Scientist: The target is a PaaI family thioesterase from a Dehalococcoidia bacterium: MVEIDEMRQRFDTSPCAASMGMKLVELSPGYAKVELELKEEFLNWDNMIHGGVIATLLDQAFGCACNTLEYIHVAVQMNIHFLSAARVGDTIYGESRVLHAGKRAGASEMTVFDANGKTIARATGTTVGMGPRT

The starting design is an 86-residue minibinder: SSEEEIERALEKAKSVIEEIIKKLGGIPSVTMMLDDGDVVFVELHLDFEHVIYVGIDVETLGFEVKVDSEEIYKKAVEITESIVNQ

Modelled complex:
């Protein structure tokens, strides 16, 4: 298992996560939770939070949870359902759980929810195993 | 696992998907993968909000179900068990 302090240090130096202000708030075997405060920079042309921001939060949680695995796993698919709007100033959370961690393939589920527990997005993800970490 | 075992497991997984959709409904979005000939697994979106994972061991047809609803879990287990024991 990767220790949360070690993973937090790696997370804090991740350019994409850092530039968006994401914070790793929970990490355990096969599980991660990432926090994001929504900014005006995340708006699309219609003043809605860009779906790509939601997808990036899902992907960050997905990758973090997979980093706890015995084998290196690389994402190859996400299937995302965008269920509710989120607004500038909201704090939202991306959550990922590994459902299967195989040598050649893996399965994960992810959710984005707001501070009130409202589901913003729900997703599945698949990975390819790339061999042992060492 | 043999080719015949893999084909058997894939057919069981297909039947589980079909029966879950039939009995539990929803708008299906499904991914099915074979993990190194050892496990066939399925991730299924049900009603946009629920994700159901079913994994089936290719050699034994032992299985596991993961979902965040106790009600859906019990039904998915019953369905999967019935199909793998056919």
């Amino acid at each position: 298992m990767v220790e949360i302090d070690e993973m937090r240090q790696r997370f804090d130096t991740s350019p994409c996560a850092a530039s968006m202000g994401m914070k790793l708030v929970e990490l355990s075997p096969g599980y991660a939770k990432v926090e994001l405060e929504l900014k005006e920079e995340f708006l699309n042309w219609d003043n809605m939070i860009h779906g790509g921001v939601i997808a990036t939060l899902l992907d960050q949680a997905f990758g973090c949870a997979c980093n706890t695995l015995e084998y290196i796993h690389v994402a190859v698919q996400m299937n995302i359902h965008f269920l509710s709007a989120a607004r500038v100033g909201d704090t939202i959370y991306g959550e990922s759980r590994v459902l299967h961690a195989g040598k050649r393939a893996g399965a994960s589920e992810m959710t984005v929810f707001d501070a009130n527990g409202k589901t913003i997005a729900r997703a599945t993800g698949t990975t390819v195993g790339m061999g042992p970490r060492t | 696992s043999s080719e015949e075992e893999i084909e058997r497991a894939l057919e069981k997984a297909k039947s589980v998907i079909e029966e879950i959709i039939k009995k539990l409904g929803g708008i299906p979005s499904v991914t099915m993968m074979l993990d190194d000939g050892d496990v066939v697994f399925v991730e299924l979106h049900l009603d946009f909000e629920h994700v159901i994972y079913v994994g089936i061991d290719v050699e034994t047809l032992g299985f596991e179900v993961k979902v965040d609803s106790e009600e859906i879990y019990k039904k998915a287990v019953e369905i999967t068990e019935s199909i793998v024991n056919q």

How does it sit?

Colleague: All structures and outcomes here are computed predictions, not measurements. The binder lays its sheet against the target's strands. At one end, binder F41 and Y53 pack on target H100 and A107, while binder D35 hydrogen-bonds to target H100 and the backbone of R104 and A105. At the other, binder H45 and V51 cover target R122 and T124. Binder S29 and T31 hydrogen-bond to target N79 and Q77, respectively.

Scientist: Is L34K+Y53L tolerated without loss of affinity?

Colleague: No, predicted affinity falls, and the starting design stays the parent. Binder L34 only grazes target A105, but Y53 packs on target L99, H100 and A107. Leucine has neither its ring nor a hydroxyl for the bond to H100. That may be the cost, though the variant has no reliable pose and the changes are not separated.

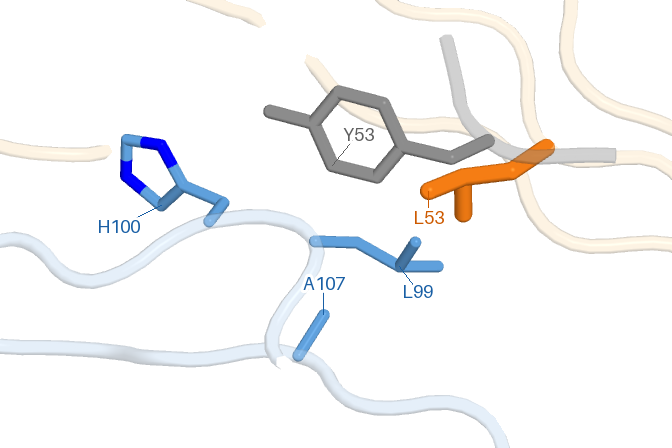
Y53L beside target L99, H100 and A107, with the old side chain gray, the new one orange and target residues blue. Dashes in these pictures mark polar contacts in a single prediction; a bond that most other predictions lack is treated as absent in the text.

Scientist: Does D35S+D36E+F41W enhance binding?

Colleague: No, it reduces predicted binding and leaves the placement uncertain. In the parent, binder D36 forms a salt bridge with target R104, and F41 lies over target A105, G106 and A107. Those small residues offer a flat bed for a phenyl ring, where tryptophan may be too broad. Serine may also fall short of D35's hydrogen-bond partners.

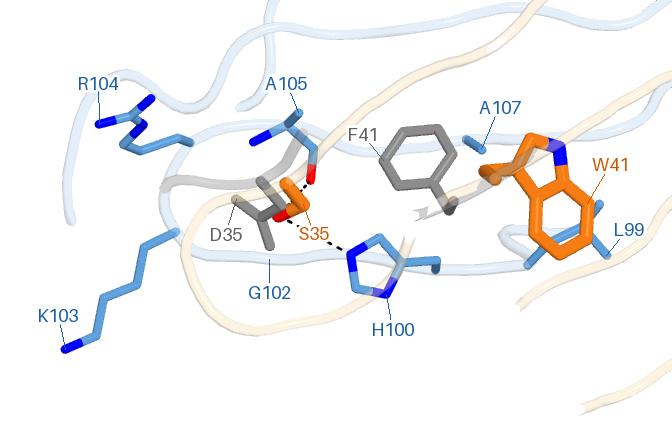
D35S and F41W with target H100, G102, K103, R104, A105 and A107.

Scientist: Is S29L+M33Y+V51K an upgrade over the parent?

Colleague: No, it's a predicted downgrade, with no dependable pose. Leucine cannot keep S29's side-chain bond to target N79, and tyrosine adds bulk where M33 brushes target A105 and T126. V51 packs on target E109, R122 and T124, so lysine there would meet both an attractive and a repulsive charge. Any of these could matter.

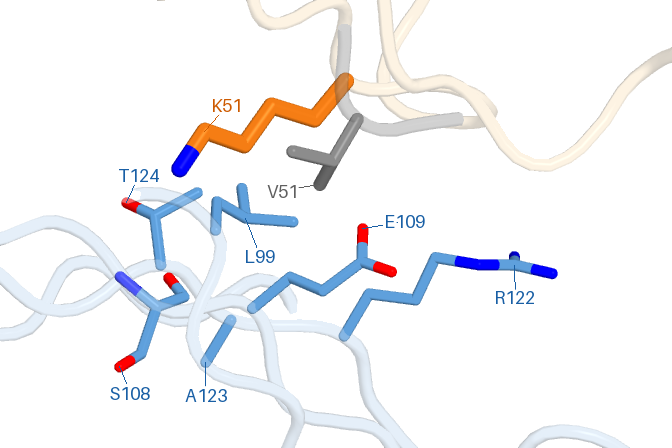
V51K with target E109, R122 and T124.

Scientist: After D35E+Y53H+D68Y, does the binder attach better?

Colleague: No, it is predicted to attach less well, and its new contacts are unclear. Tyrosine removes the charge behind binder D68's salt bridge to target R122. Histidine offers less surface than Y53, and glutamate keeps D35's charge but may overshoot the target backbone.

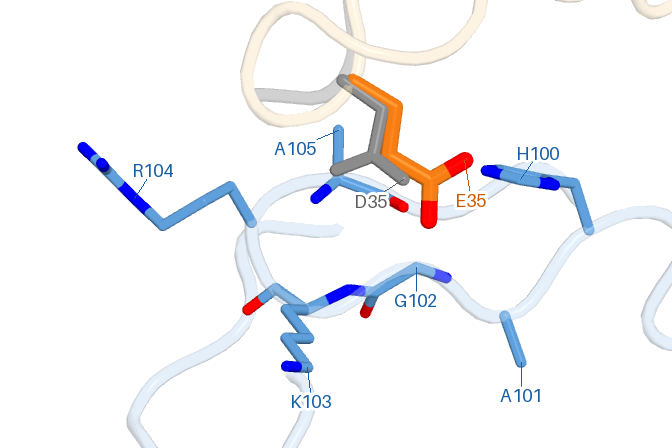
D35E laid onto the parent's pose, with target H100 through A105.

Scientist: Is T31D+L44M+F48H tolerated?

Colleague: Yes, and predicted affinity even improves, so this becomes the parent. Binder D31 keeps the hydrogen bond to target Q77, adds one to T124 and packs on T126. Binder position 44 has no steady contact before or after, and H48 gives up F48's packing on target H81 and L83.

Elsewhere, binder M33 settles onto target A105 and binder D35 reaches the backbone of target K103, while binder D35 and E43 lose packing on target A105 and A107, respectively. A carboxylate among polar side chains is a plausible source of the gain, but T31D is not isolated.

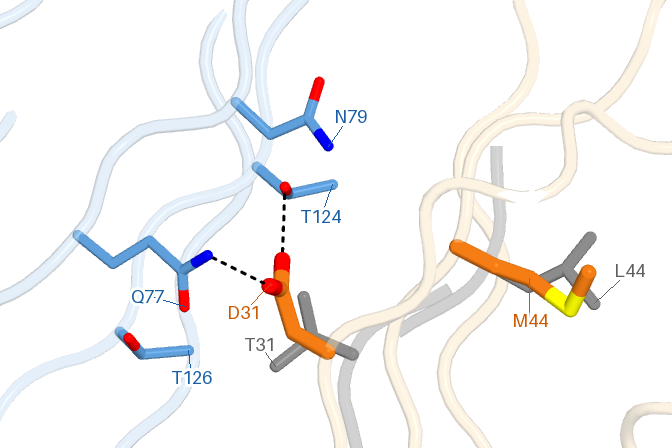
T31D and L44M with target Q77, N79, T124 and T126.

Scientist: Does I27Q+D31Y+E49W enhance binding?

Colleague: No, it reduces modelled binding. Glutamine loses I27's packing on target H81. Binder Y31 rests on target Q77 and T126 without the aspartate's hydrogen bonds. Binder W49 keeps the backbone bond to target R122 and adds packing on target L83 and T119, which apparently does not repay the losses.

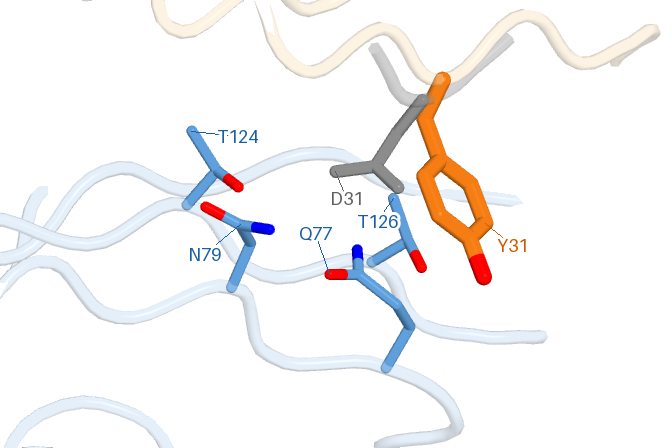
D31Y with target Q77, N79, T124 and T126.

Scientist: Is E81R an upgrade?

Colleague: Yes, it's a predicted upgrade and is carried forward. Binder position 81 lies on the second helix, and neither side chain steadily touches the target. Binder D35 regains packing on target A105, but the contacts do not show why this charge reversal helps.

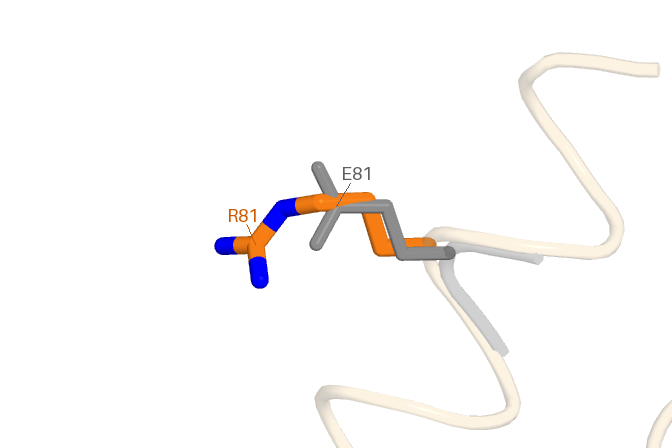
E81R, with no target residue close enough to draw.

Scientist: After D31E+F41L+V51I, does it attach better?

Colleague: No, it is expected to attach far less well, and no trustworthy pose emerges. Each change looks conservative but alters shape. Glutamate lengthens the side chain bonded to target Q77, leucine removes the flat ring over target G106, and isoleucine adds bulk against target R122 and T124. Preserving charge and hydrophobicity seems insufficient here.

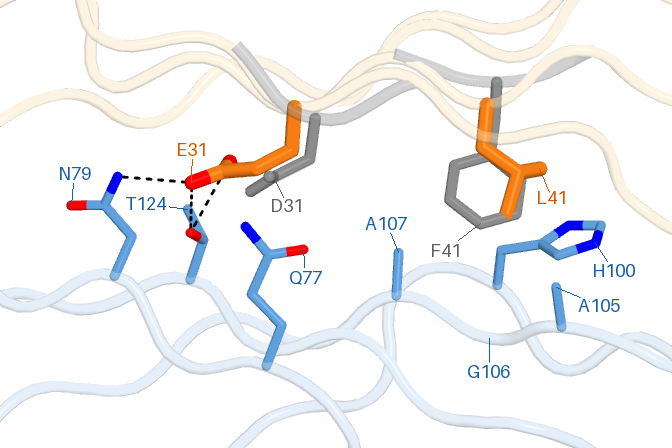
F41L and D31E with target Q77, N79, H100, A105, G106 and A107.

Scientist: Is S29N+L34E tolerated without loss of affinity?

Colleague: Yes, computed affinity even improves, making this the parent. Binder N29, in a loop, only brushes target N79, where serine made a hydrogen bond. On the first strand, E34 grazes target A105 just as leucine did. The contacts leave this gain unexplained.

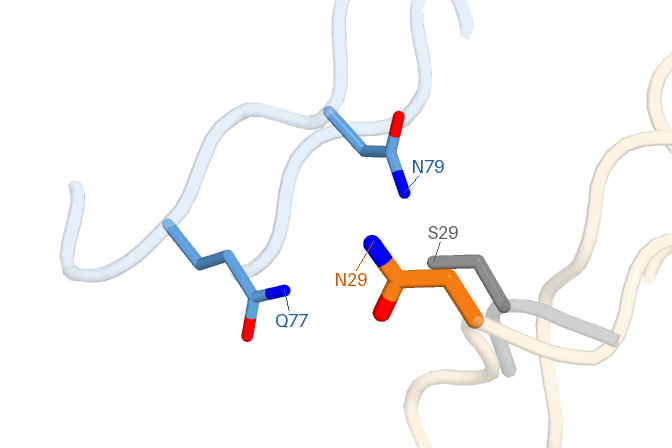
S29N with target Q77 and N79.

Scientist: Does F41M+H45Q enhance binding?

Colleague: No, it greatly reduces predicted binding. Both sit on the binder's second strand. M41 reaches the same target residues as phenylalanine. H45 packs on target N79, H81, R122, A123 and T124 and bonds to N79's backbone, whereas Q45 only packs on and bonds to target H81. Binder N29 picks up target N79, apparently without compensating. Losing histidine's broad contact is the likelier cause, though methionine may contribute.

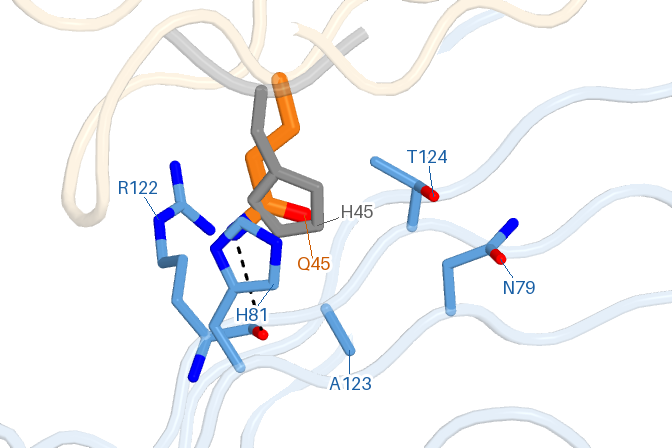
H45Q with target N79, H81, R122, A123 and T124.

Scientist: Is P28V+M33L+D38L an upgrade over the parent?

Colleague: No, it's a large predicted downgrade. Binder M33 packs on target A105 and T126, which the shorter, branched leucine only skims. Binder F41 also loses packing on target A105 and G106, and binder D36 on target R104. Binder positions 28 and 38 make no steady contact either way, though replacing proline could loosen the loop.

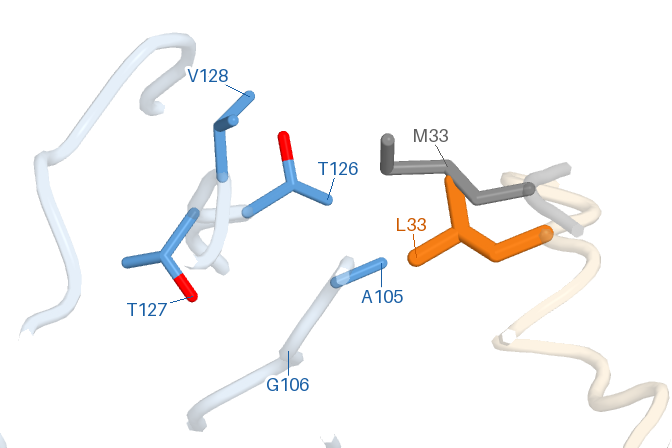
M33L with target A105, G106 and T126.

Scientist: After V40F alone, does the binder attach better?

Colleague: No, it is predicted to attach far less well. Neither side chain steadily touches the target, and binder H45 even gains a hydrogen bond to target N79, so contacts don't explain it. Strand side chains alternate sides, and binder V39 and F41 face the target. Position 40 therefore probably faces the binder's core, where phenylalanine may not fit.

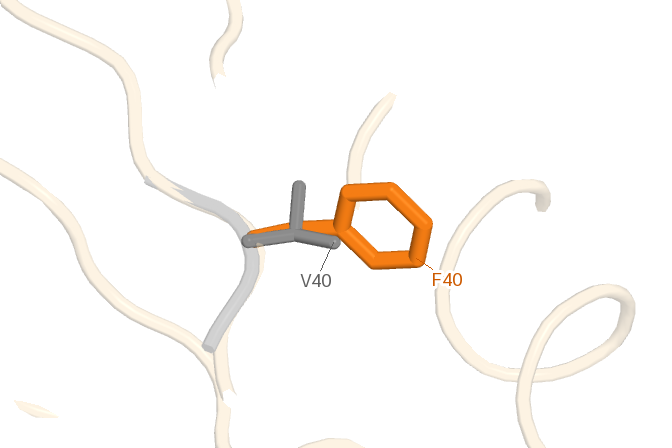
V40F, with no target residue near enough to show.

Scientist: Is N29Y+F41V tolerated?

Colleague: No, predicted affinity drops. Binder Y29 gains packing on target H81, but V41 keeps only target H100, leaving A105, G106 and A107. The binder's first strand also changes partners: D31 trades target Q77 and T126 for N79 and T124, M32 meets target T126, and M33 leaves target A105. Valine seems too small to replace the ring, though tyrosine may share the blame.

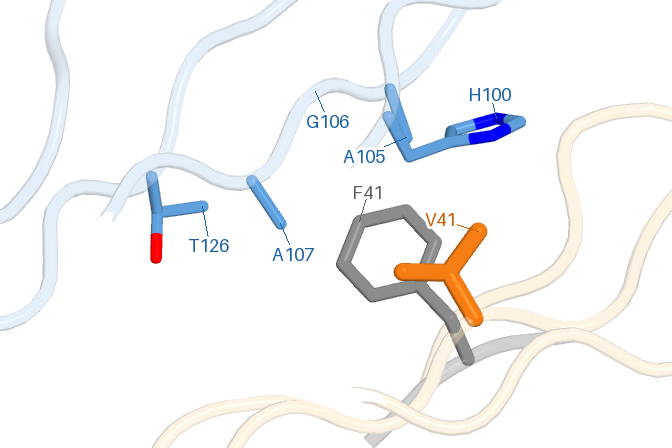
F41V with target H100, A105, G106, A107 and T126.

Scientist: Does V40F+E49K+D68S enhance binding?

Colleague: No, predicted binding falls sharply, with no convincing placement. Binder E49 bonds to target R122 through its backbone, which lysine could also do, although its positive charge may be unwelcome there. Binder D68 only grazes R122 in this parent. V40F is damaging alone and could account for the result.

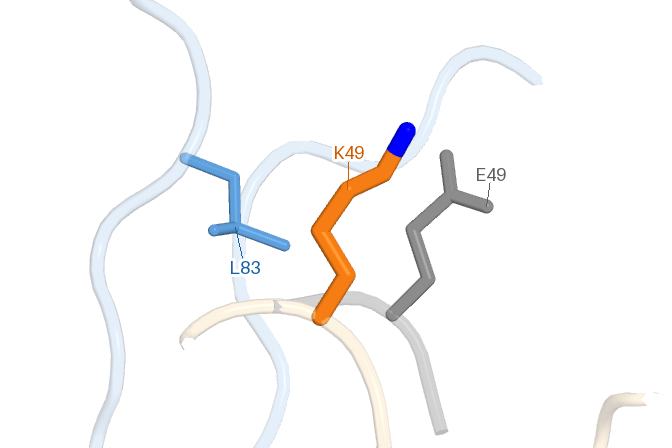
E49K with target L83.

Scientist: Is E18A+M33L an upgrade?

Colleague: No, it's a steep predicted downgrade. Binder position 18, on the first helix, has no steady contact, and L33 still packs on target A105 and T126, so the contacts give no clear reason. Both variants containing M33L fare badly, which suggests a preference for methionine without isolating it.

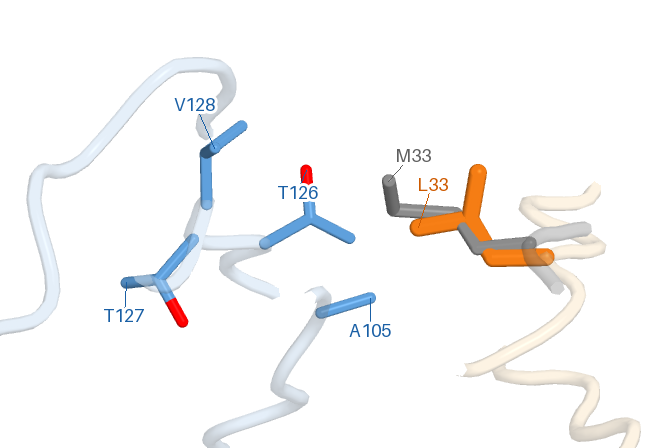
M33L with target A105, T126, T127 and V128.

Scientist: After E11N+V40F+D68S, does it attach better?

Colleague: No, modelled attachment is far weaker and the pose is unresolved. In the parent, helix residue E11 and strand residue V40 lack steady target contact, and D68 only brushes target R122. Crowding from V40F again offers an explanation, so little can be concluded about the other changes.

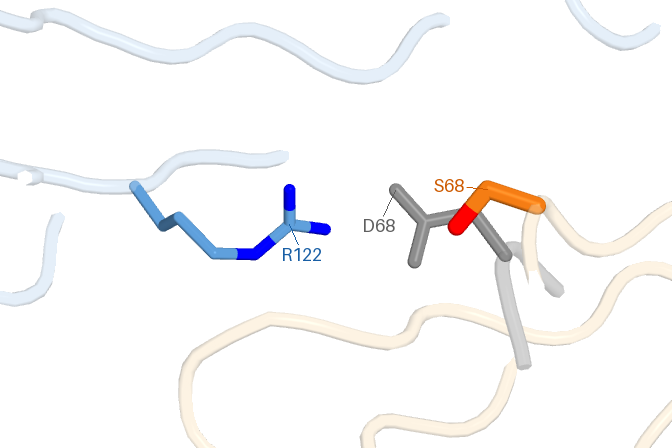
D68S with target R122.

Scientist: Is D35W+V39Y+D47I tolerated without loss of affinity?

Colleague: No, much of the predicted affinity is lost, along with any reliable pose. Binder D35 bonds to target H100 and the backbone of K103, R104 and A105. A small carboxylate suits such a loop by accepting several hydrogen bonds, which tryptophan cannot do. Tyrosine may also crowd target H100, where V39 packs, while binder loop residue D47 has no steady contact to lose.

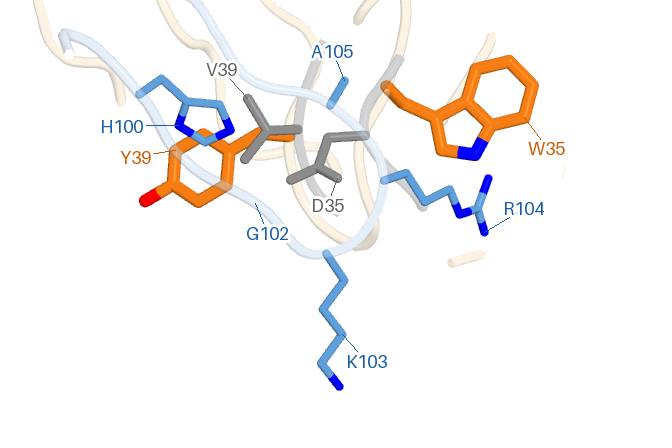
D35W and V39Y with target H100, G102, K103, R104 and A105.

Scientist: Which design is best overall?

Colleague: The one carrying S29N+T31D+L34E+L44M+F48H+E81R: SSEEEIERALEKAKSVIEEIIKKLGGIPNVDMMEDDGDVVFVEMHLDHEHVIYVGIDVETLGFEVKVDSEEIYKKAVEITRSIVNQ

It is predicted to bind far better than the start, with moderate confidence in its interface. In this model, binder H48 also hydrogen-bonds to target H81.

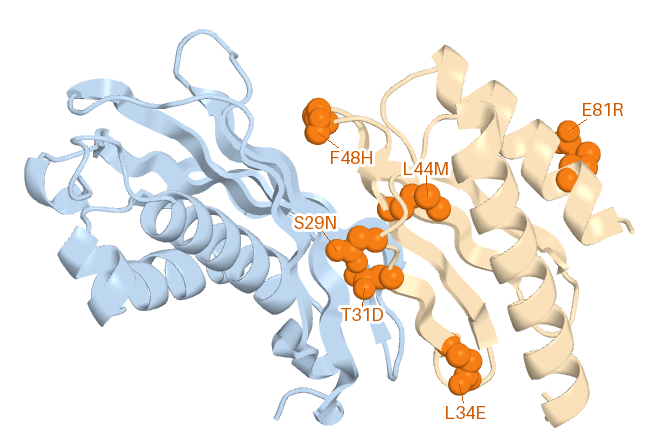
The final complex, with the target pale blue, the binder pale orange and side chains that differ from the start as orange spheres.

Scientist: What does this target want from a binder?

Colleague: The predictions favor a sheet with closely fitted side chains. They favor aromatic F41 and Y53 around target H100 and A107, flexible M33 on target A105 and T126, and compact V51 on target R122 and T124. The preferred polar contacts are short carboxylates, D31 at target Q77 and D35 at the target's K103 loop, with H45 spanning the target strands that carry H81 and R122. Most of these preferences are inferred from combined changes.

The predictions disfavor variants that resize those side chains or strip their hydrogen bonds, even when new packing appears elsewhere. Positions without target contact matter too: arginine is favored over glutamate at binder position 81, and phenylalanine is best avoided at binder position 40.